# A nanobody against an Enterobacterales bacteriophage protein

The surface covered by the starting nanobody was made mostly of loops, many bearing charged side chains, set around strands and a short helical stretch that offered nonpolar ones. The target was a bacteriophage protein from Enterobacterales, possibly a single domain of it.

Target sequence: MFIPTDILRAALLCVAGEKETREYLKGVYITPTHIKATDGRALVMMEHGCEVGNDIDGVFVFDGDIPDEAVEAEMTAIIADGGNWYAVHYDENEKPICSNMLELLDCQYPDFSKVLPPDPEQCDELPMFGAQLLALPYLMFRHGFGPVKFKPYGKRAPCQLLLDPATNHLYGNPFLVIMPLHSNAFELCQEALNEKGI

Starting nanobody: QVQLVESGGGLVQAGGSLRLSCAASRSIFGIAAMGWYRQAPGKQRELVADILLMGITNYADSVKGRFTIARDNAKNTAYLQMNSLKPEDTAVYYCNAEIPGTEGETLWGQGTQVTVSS

In silico complex, binder last:
Amino acid sequence: MFIPTDILRAALLCVAGEKETREYLKGVYITPTHIKATDGRALVMMEHGCEVGNDIDGVFVFDGDIPDEAVEAEMTAIIADGGNWYAVHYDENEKPICSNMLELLDCQYPDFSKVLPPDPEQCDELPMFGAQLLALPYLMFRHGFGPVKFKPYGKRAPCQLLLDPATNHLYGNPFLVIMPLHSNAFELCQEALNEKGI
Amino acid sequence: QVQLVESGGGLVQAGGSLRLSCAASRSIFGIAAMGWYRQAPGKQRELVADILLMGITNYADSVKGRFTIARDNAKNTAYLQMNSLKPEDTAVYYCNAEIPGTEGETLWGQGTQVTVSS
């Protein structure tokens, strides 16, 4: 299975860190048609566009980030070899650059079909978001300048981020959702300063 | 100061039901994924069910269709409804709260015993 490396890199921005106890959140879920990732505060689902040799359906944990020498990689192959799994990154000339080791998890992955409420709640106040989540479209989608439209489903409900047509074409129609901060976010920031004696 | 308070464990006959509760402080519950793990004697602790802050649920294959996880944000409480209980469900059940992100922290309850007699 070959996946555009940019789509894979975008999905990896939504995996949970190493301190996560829920192992399935540390990986990307690759199906015959889609790649999915979530850390519980953001999620993304993209069509990877692979039509050939797409029997893969599993949660894969990468041994780390995609290496810096693969920053310009065009395509990544997901390969099983000798009972091990690898992601091999290729340049635009089909030359291998480097690889990641993968762990295929024996686990279930959450269903994203119900993440958004069926109907948006009427909301008089705009939701608050962490700056790191607001940065996701810029970090994920390397053209950097497309507009992002917010579609909130309520003050404390998930918010869908709608991307421009070029991003949708290049990144397999991203379904991108972020979770707003708790209503007392500024109070919590003040409490953290007080605990540090500032 | 951050505590998870579990309740609802006990002894039940096979085919019976129990409802576990896990109460957390408002400051933790509002930003955490809530989950239930279990550990049977001589076995590793395993994920039973979780519910992410955005409401996404996940279940172990062994409990899918029998157990239901929910969160009540007004009461800062997560619930595990356990139906059609089997002797193999006998374990200590632990509530878990995990703050998402790269600097996230995991909190555990003290555990509650569930015993299913045949």

All structures and binding outcomes here were computed, and none was measured. Numbering runs sequentially along each chain, without an antibody scheme. Mutations always belong to the binder, and each design was made from and compared with the incumbent, the best design so far.

## CDR2, CDR3 and the target loops beneath them

G30L+I56S was predicted to diminish binding, and the complex could not be modelled with confidence. Binder G30 in CDR1 had no steady partner, whereas I56 in CDR2 had rested against target P110, F112 and V115. Serine probably covers that nonpolar patch poorly.

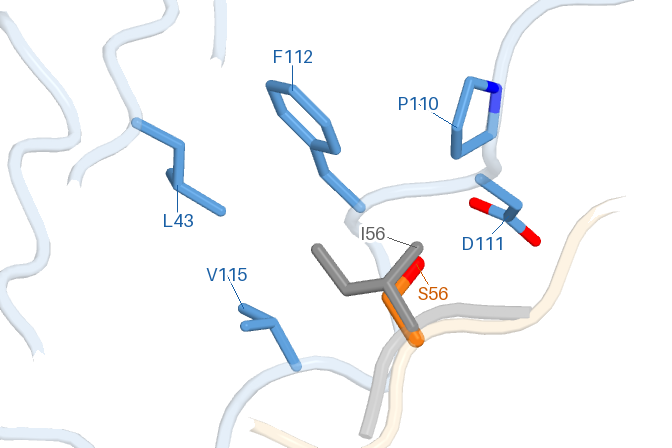
I56S laid onto the earlier design's pose near target P110, F112 and V115, with the old side chain gray, the new one orange and target residues blue. These views use one predicted model apiece and draw its polar contacts as dashes; the text goes by what most predictions agree on, which may be fewer bonds.

With N96K+P100L, both in CDR3, predicted binding was worse and the placement uncertain. Binder N96 had hydrogen-bonded to target R22, and P100 had leaned on target R41. Lysine would bring a positive charge beside an arginine, a plausible cost.

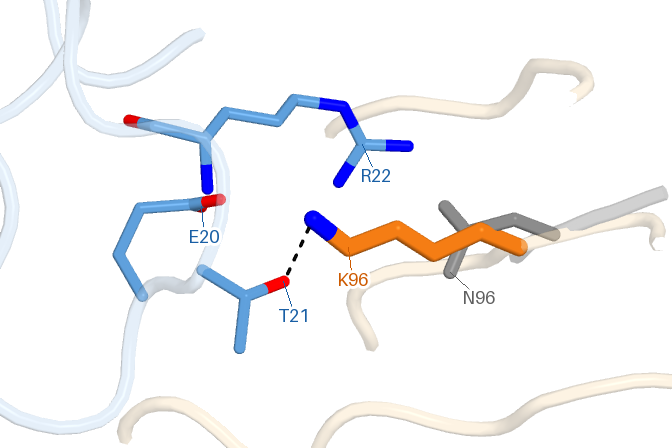
N96K beside target E20, T21 and R22.

I31T+D50P+L53N+N58L was predicted to bind worse, with no reliable docking. In CDR2, D50 had formed a salt bridge with target R22 and a hydrogen bond with target Y24, and proline can supply neither. Binder L53 had touched target M179, N58 had touched target Y24 and P110, and I31 had no steady contact, so several losses may have combined.

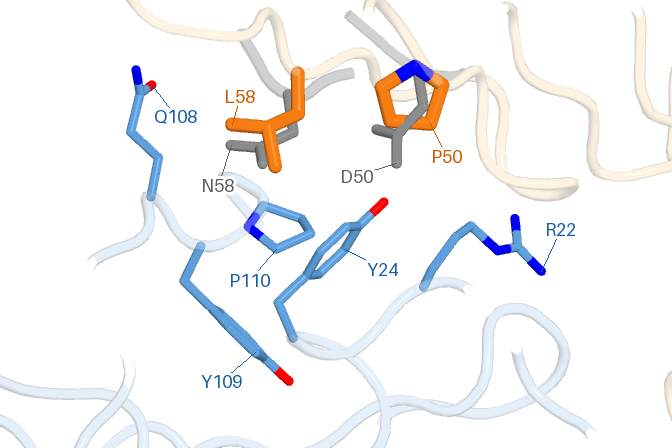
N58L and D50P near target R22, Y24 and P110.

R26M+D50N+L53H+M54R also diminished predicted binding and left the orientation unresolved. Asparagine removed the charge that binder D50 had offered target R22. Binder M54 had occupied a largely nonpolar pocket of target R41, A42, L43, V115 and M179, where an arginine would probably be costly to bury.

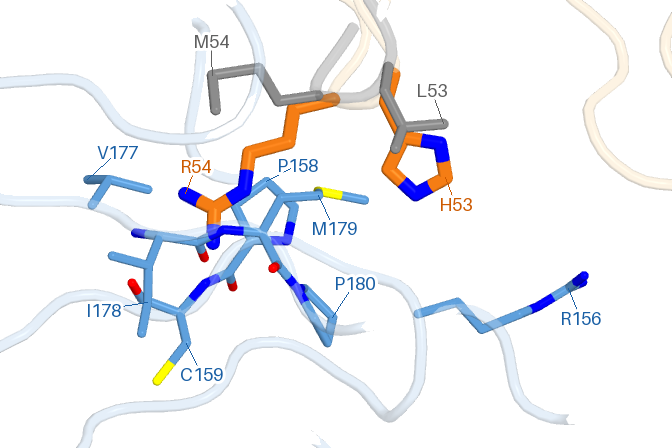
M54R and L53H laid onto the earlier design's pose near target P158, V177 and M179.

D50L+E98D was predicted to bind worse and gave no trustworthy complex. Both original binder residues had made salt bridges with target R22, and E98 had also hydrogen-bonded to target T21. Leucine cannot pair with a charge, and aspartate may have fallen short of glutamate's reach.

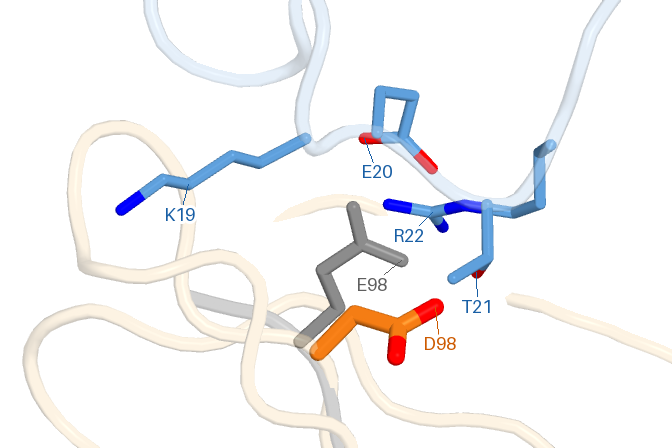
D50L+E98D at the E98D site, beside target E20, T21 and R22.

## The pocket and its rim

M54F+E98N was predicted to boost binding greatly and became the incumbent. Binder F54 kept methionine's partners and added target G40, P158 and V177, suggesting that the ring filled the pocket more fully. Binder E98 had sat near the like-charged target E20; neutral N98 hydrogen-bonded to it instead, giving up the salt bridge to target R22. Either change could have supplied the gain. In CDR1, R26 and I28 also settled against a target helix at L188 and C189.

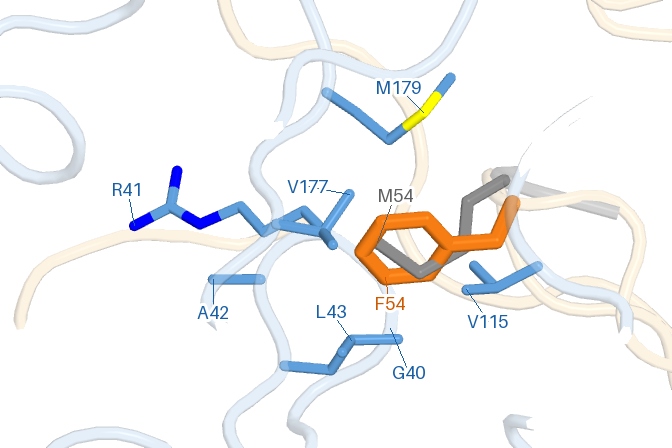
M54F among target G40, R41, A42, L43, V115, V177 and M179.

Predicted binding fell with A33L+P100V. Binder A33 had touched target R22, but leucine met target G40 instead, and V100 only grazed target R41. CDR1 lost its packing on target L188 and C189, although R26 gained a salt bridge to target E195. The bulkier leucine may have shifted the loop.

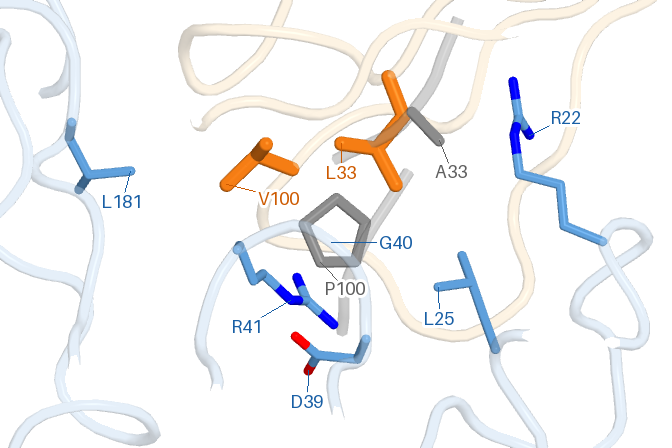
A33L and P100V near target R22, G40 and R41.

R26I+F54W+P100I+T106F was predicted to bind far worse, and no convincing arrangement emerged. Tryptophan may have been too large for the pocket. The design also removed binder R26's salt bridge to target E191 and the hydroxyl of T106, which had bonded to the backbone of target K19, so the cause remained open.

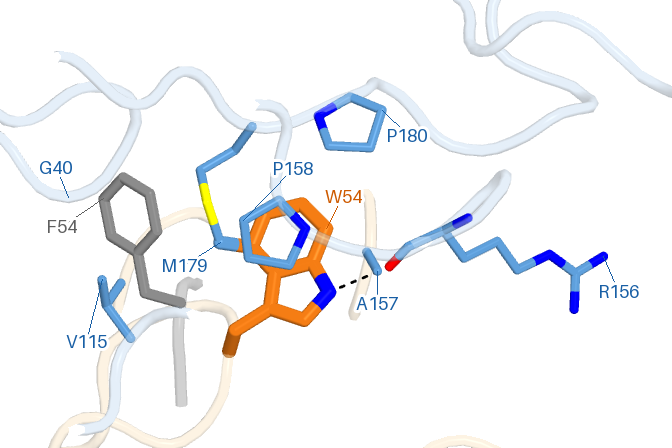
F54W near target V115, P158 and M179.

A33I+F54M+N98Q+T106S diminished predicted binding. Binder M54 no longer reached target G40, P158 or V177, and Q98 touched target E20 without hydrogen-bonding to it. Binder I33 stayed on target R22 and S106 bonded to target T21, but CDR1 lost its packing on the helix. The emptier pocket and missing bond to E20 were likely costs.

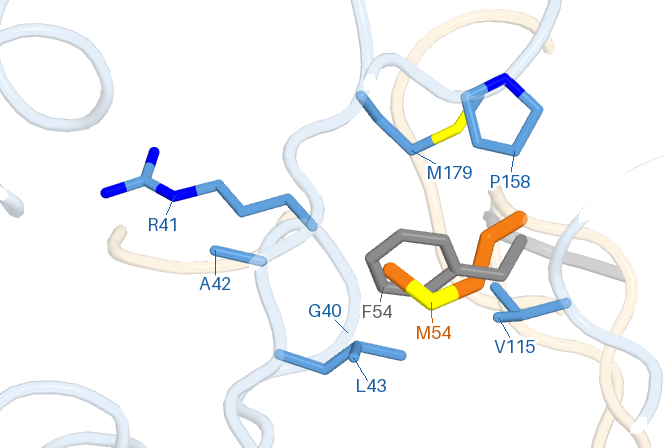
F54M among target G40, A42, L43, V115, P158 and M179.

## CDR1 and the neighbouring loops

A32S+A33V was predicted to bind better, and both mutations were carried forward. Binder S32 added target R41 to alanine's contact with G40. Binder V33 stayed on target R22 and reached L25, which binder L52 relinquished. These modest enlargements seem to have fitted the space without displacing CDR1 from the helix.

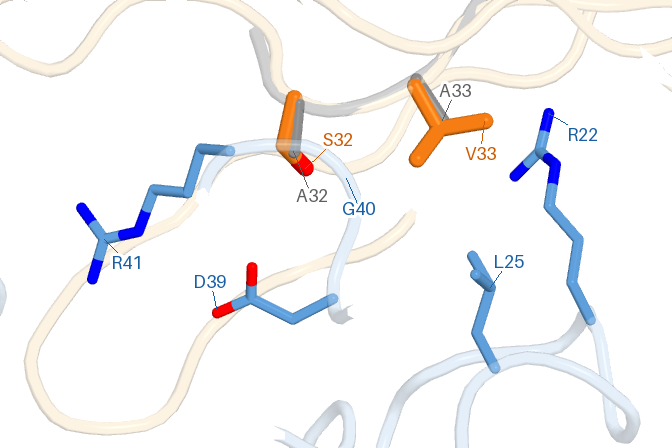
A32S and A33V near target R22, L25, G40 and R41.

For I28L+S32N+L52N+N98D, the prediction was far worse binding. Binder L28 and N32 kept their predecessors' partners, but N52 lost leucine's contact with target P110. Binder D98 lost the hydrogen bond to target E20 and only brushed R22. Restoring an acid near E20 probably introduced repulsion.

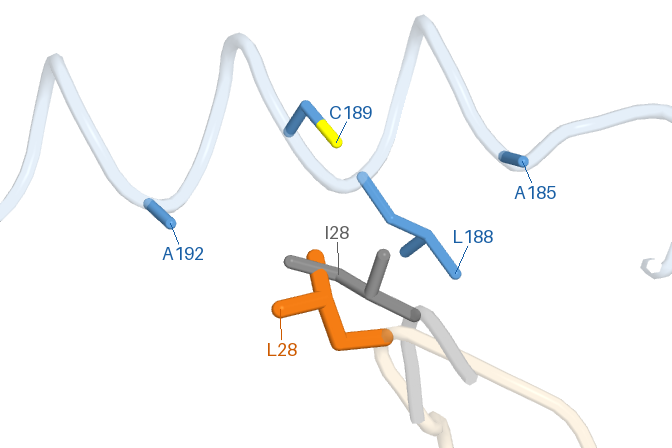
I28L beside target A185, L188, C189 and A192.

S27G+L52V+F54N+I56S was predicted to diminish binding sharply, leaving the nanobody's position in doubt. Binder S27 had only skimmed target L188, but L52, F54 and I56 had together covered the pocket and the adjoining patch at target P110 and F112. Smaller, mostly polar replacements presumably left that surface poorly covered.

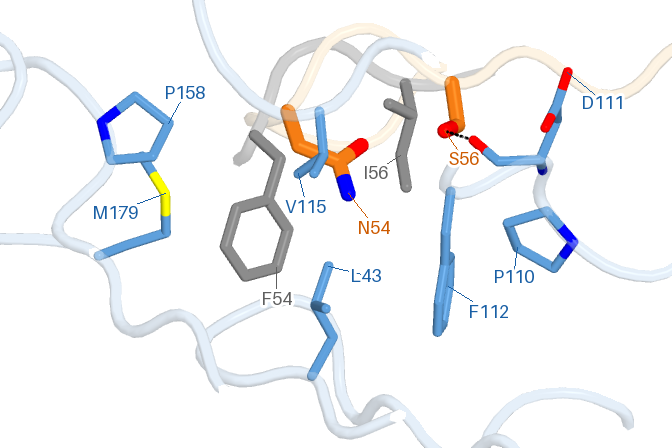
F54N and I56S near target L43, P110, F112, V115 and M179.

## The edges of the interface

F29L+L53S+T102I+T106N boosted predicted binding and replaced the incumbent. Binder L29 rested on target L181, which phenylalanine had hardly reached. Binder S53 gave up target M179 but added a hydrogen bond to the backbone of target G40, alongside the existing backbone-to-backbone bond. Binder N106 bonded to target T21, while G104 took over the bond to target K19. Binder I102 had no steady partner. Closer fit and added polar bonds may have helped, but no mutation was tested alone.

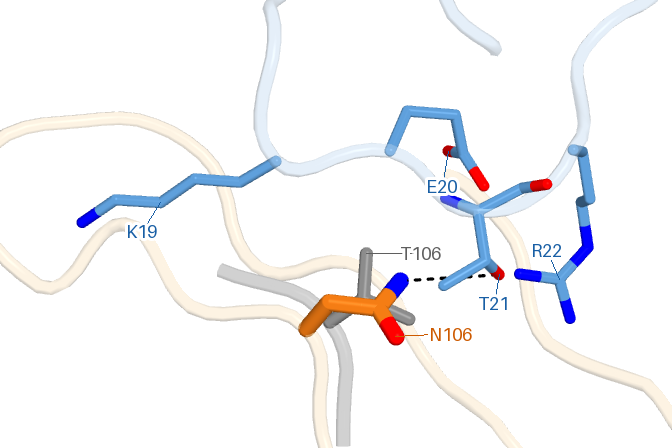
T106N beside target K19, E20, T21 and R22.

V33I+S53L+F54M+N98Q was predicted to bind worse. Binder I33 added target G40, and L53 traded serine's extra hydrogen bond for target M179. Binder M54 withdrew from target P158, V177 and I178, and Q98 again failed to hydrogen-bond to target E20. The recurrence pointed to the value of F54 and N98 without separating them.

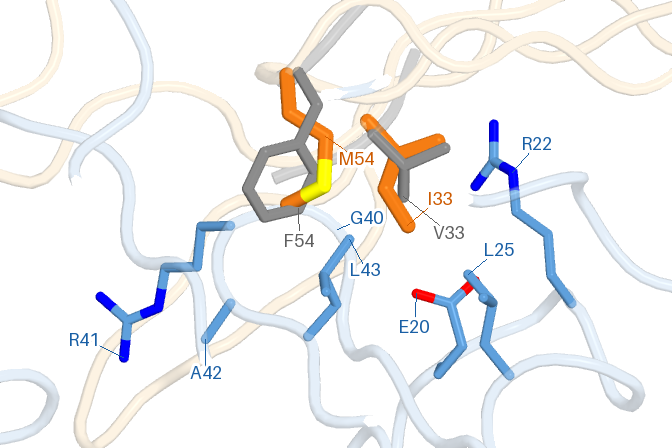
F54M and V33I near target R22, L25, G40, A42 and L43.

S32Q+S53D+Y59W+P100G left predicted binding about the same, so the incumbent stayed. Binder Q32 hydrogen-bonded to target D39, and D53 lay against target R41 and M179 but lost serine's extra bond. Binder G100 left target R41, while W59, like tyrosine, scarcely met target Q108. Gains and losses may have cancelled.

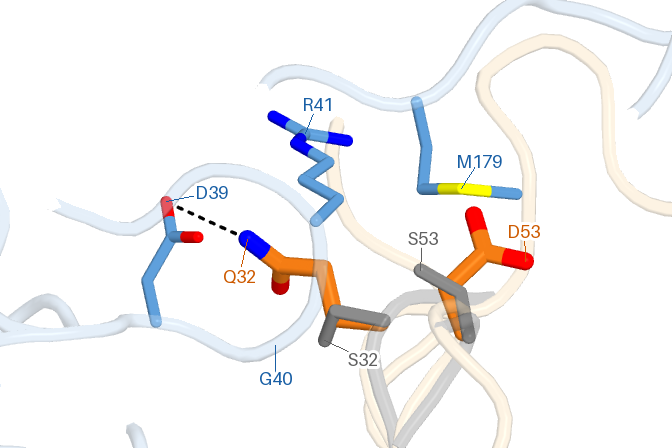
S32Q and S53D near target D39, G40, R41 and M179.

G30S+S53L made little difference to predicted binding and was not kept. Binder S30 just brushed target R41 and L181. Binder L53 retained the backbone bond to target G40 and exchanged serine's extra bond for packing on R41 and M179, apparently an even trade. Binder R26 and I28 lost their packing on the helix as L29 gained target H182 and A185.

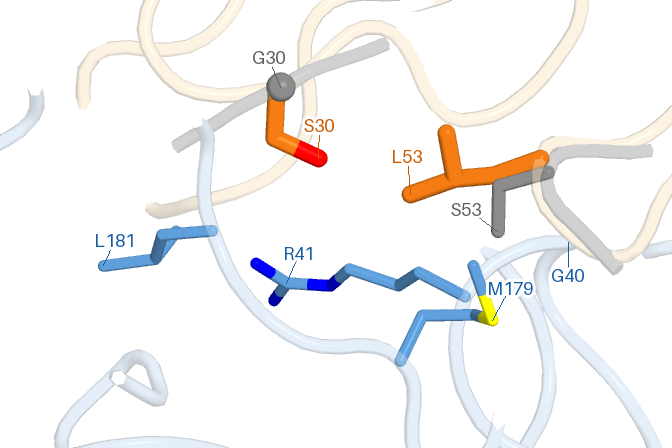
S53L and G30S near target G40, R41, M179 and L181.

P100E+G104P was predicted to bind about as well as the incumbent, which remained. Binder E100 formed a salt bridge with target R41, but P104, lacking a backbone NH, lost the hydrogen bond to target K19. CDR1 again shifted its helix contacts from R26 and I28 to L29. The new charge pair may simply have offset the lost bond.

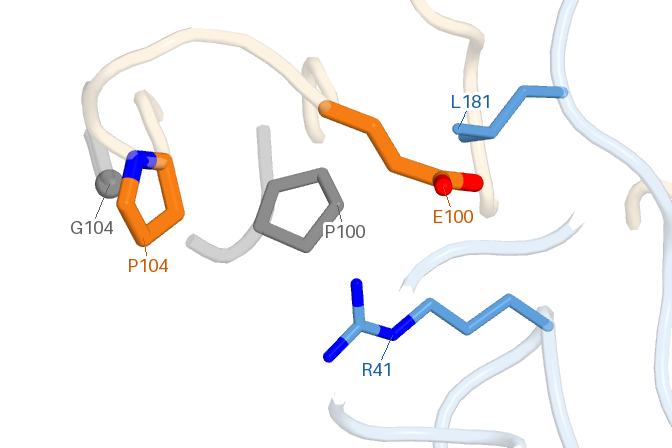
P100E and G104P, with target R41 and L181.

## What this target wants from a binder

The best design carried F29L+A32S+A33V+L53S+M54F+E98N+T102I+T106N. It was predicted to bind far better than the starting nanobody, with a confidently modelled interface.

Final nanobody: QVQLVESGGGLVQAGGSLRLSCAASRSILGISVMGWYRQAPGKQRELVADILSFGITNYADSVKGRFTIARDNAKNTAYLQMNSLKPEDTAVYYCNANIPGIEGENLWGQGTQVTVSS

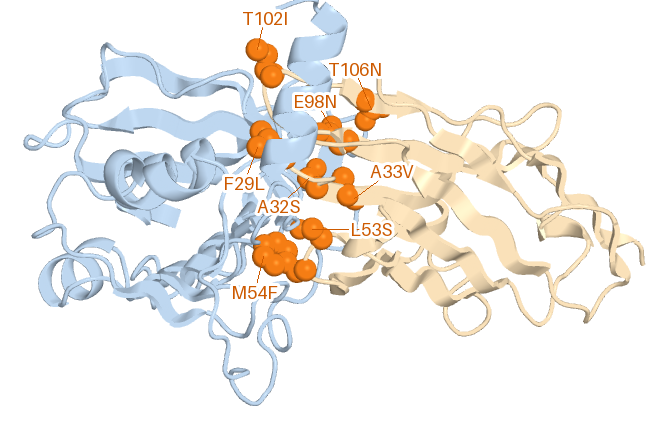
The whole final complex, with the target pale blue, the binder pale orange and side chains that differ from the start as orange spheres.

Because mutations came in groups, individual preferences remain inferences. The predictions favor a nonpolar CDR2 core: phenylalanine at binder 54 in the pocket of target A42, L43, V115, P158, V177 and M179, with L52 nearby and I56 over target P110 and F112. Around target E20, T21 and R22, they favor an acid at binder 50 and neutral asparagines at 96, 98 and 106.

In CDR1, they favor serine at 32 and valine at 33, with L29 on target L181. Binder R26 and I28 met the target helix, though that packing could rearrange at little predicted cost. Binder 53 accepted serine, leucine or aspartate, each keeping the backbone bond to target G40, and 100 tolerated glycine or glutamate as well as proline.

The predictions argue against removing the acid at binder 50, placing a positive charge at 96 or an acid at 98, and putting serine at 56, or a polar or oversized residue at 54.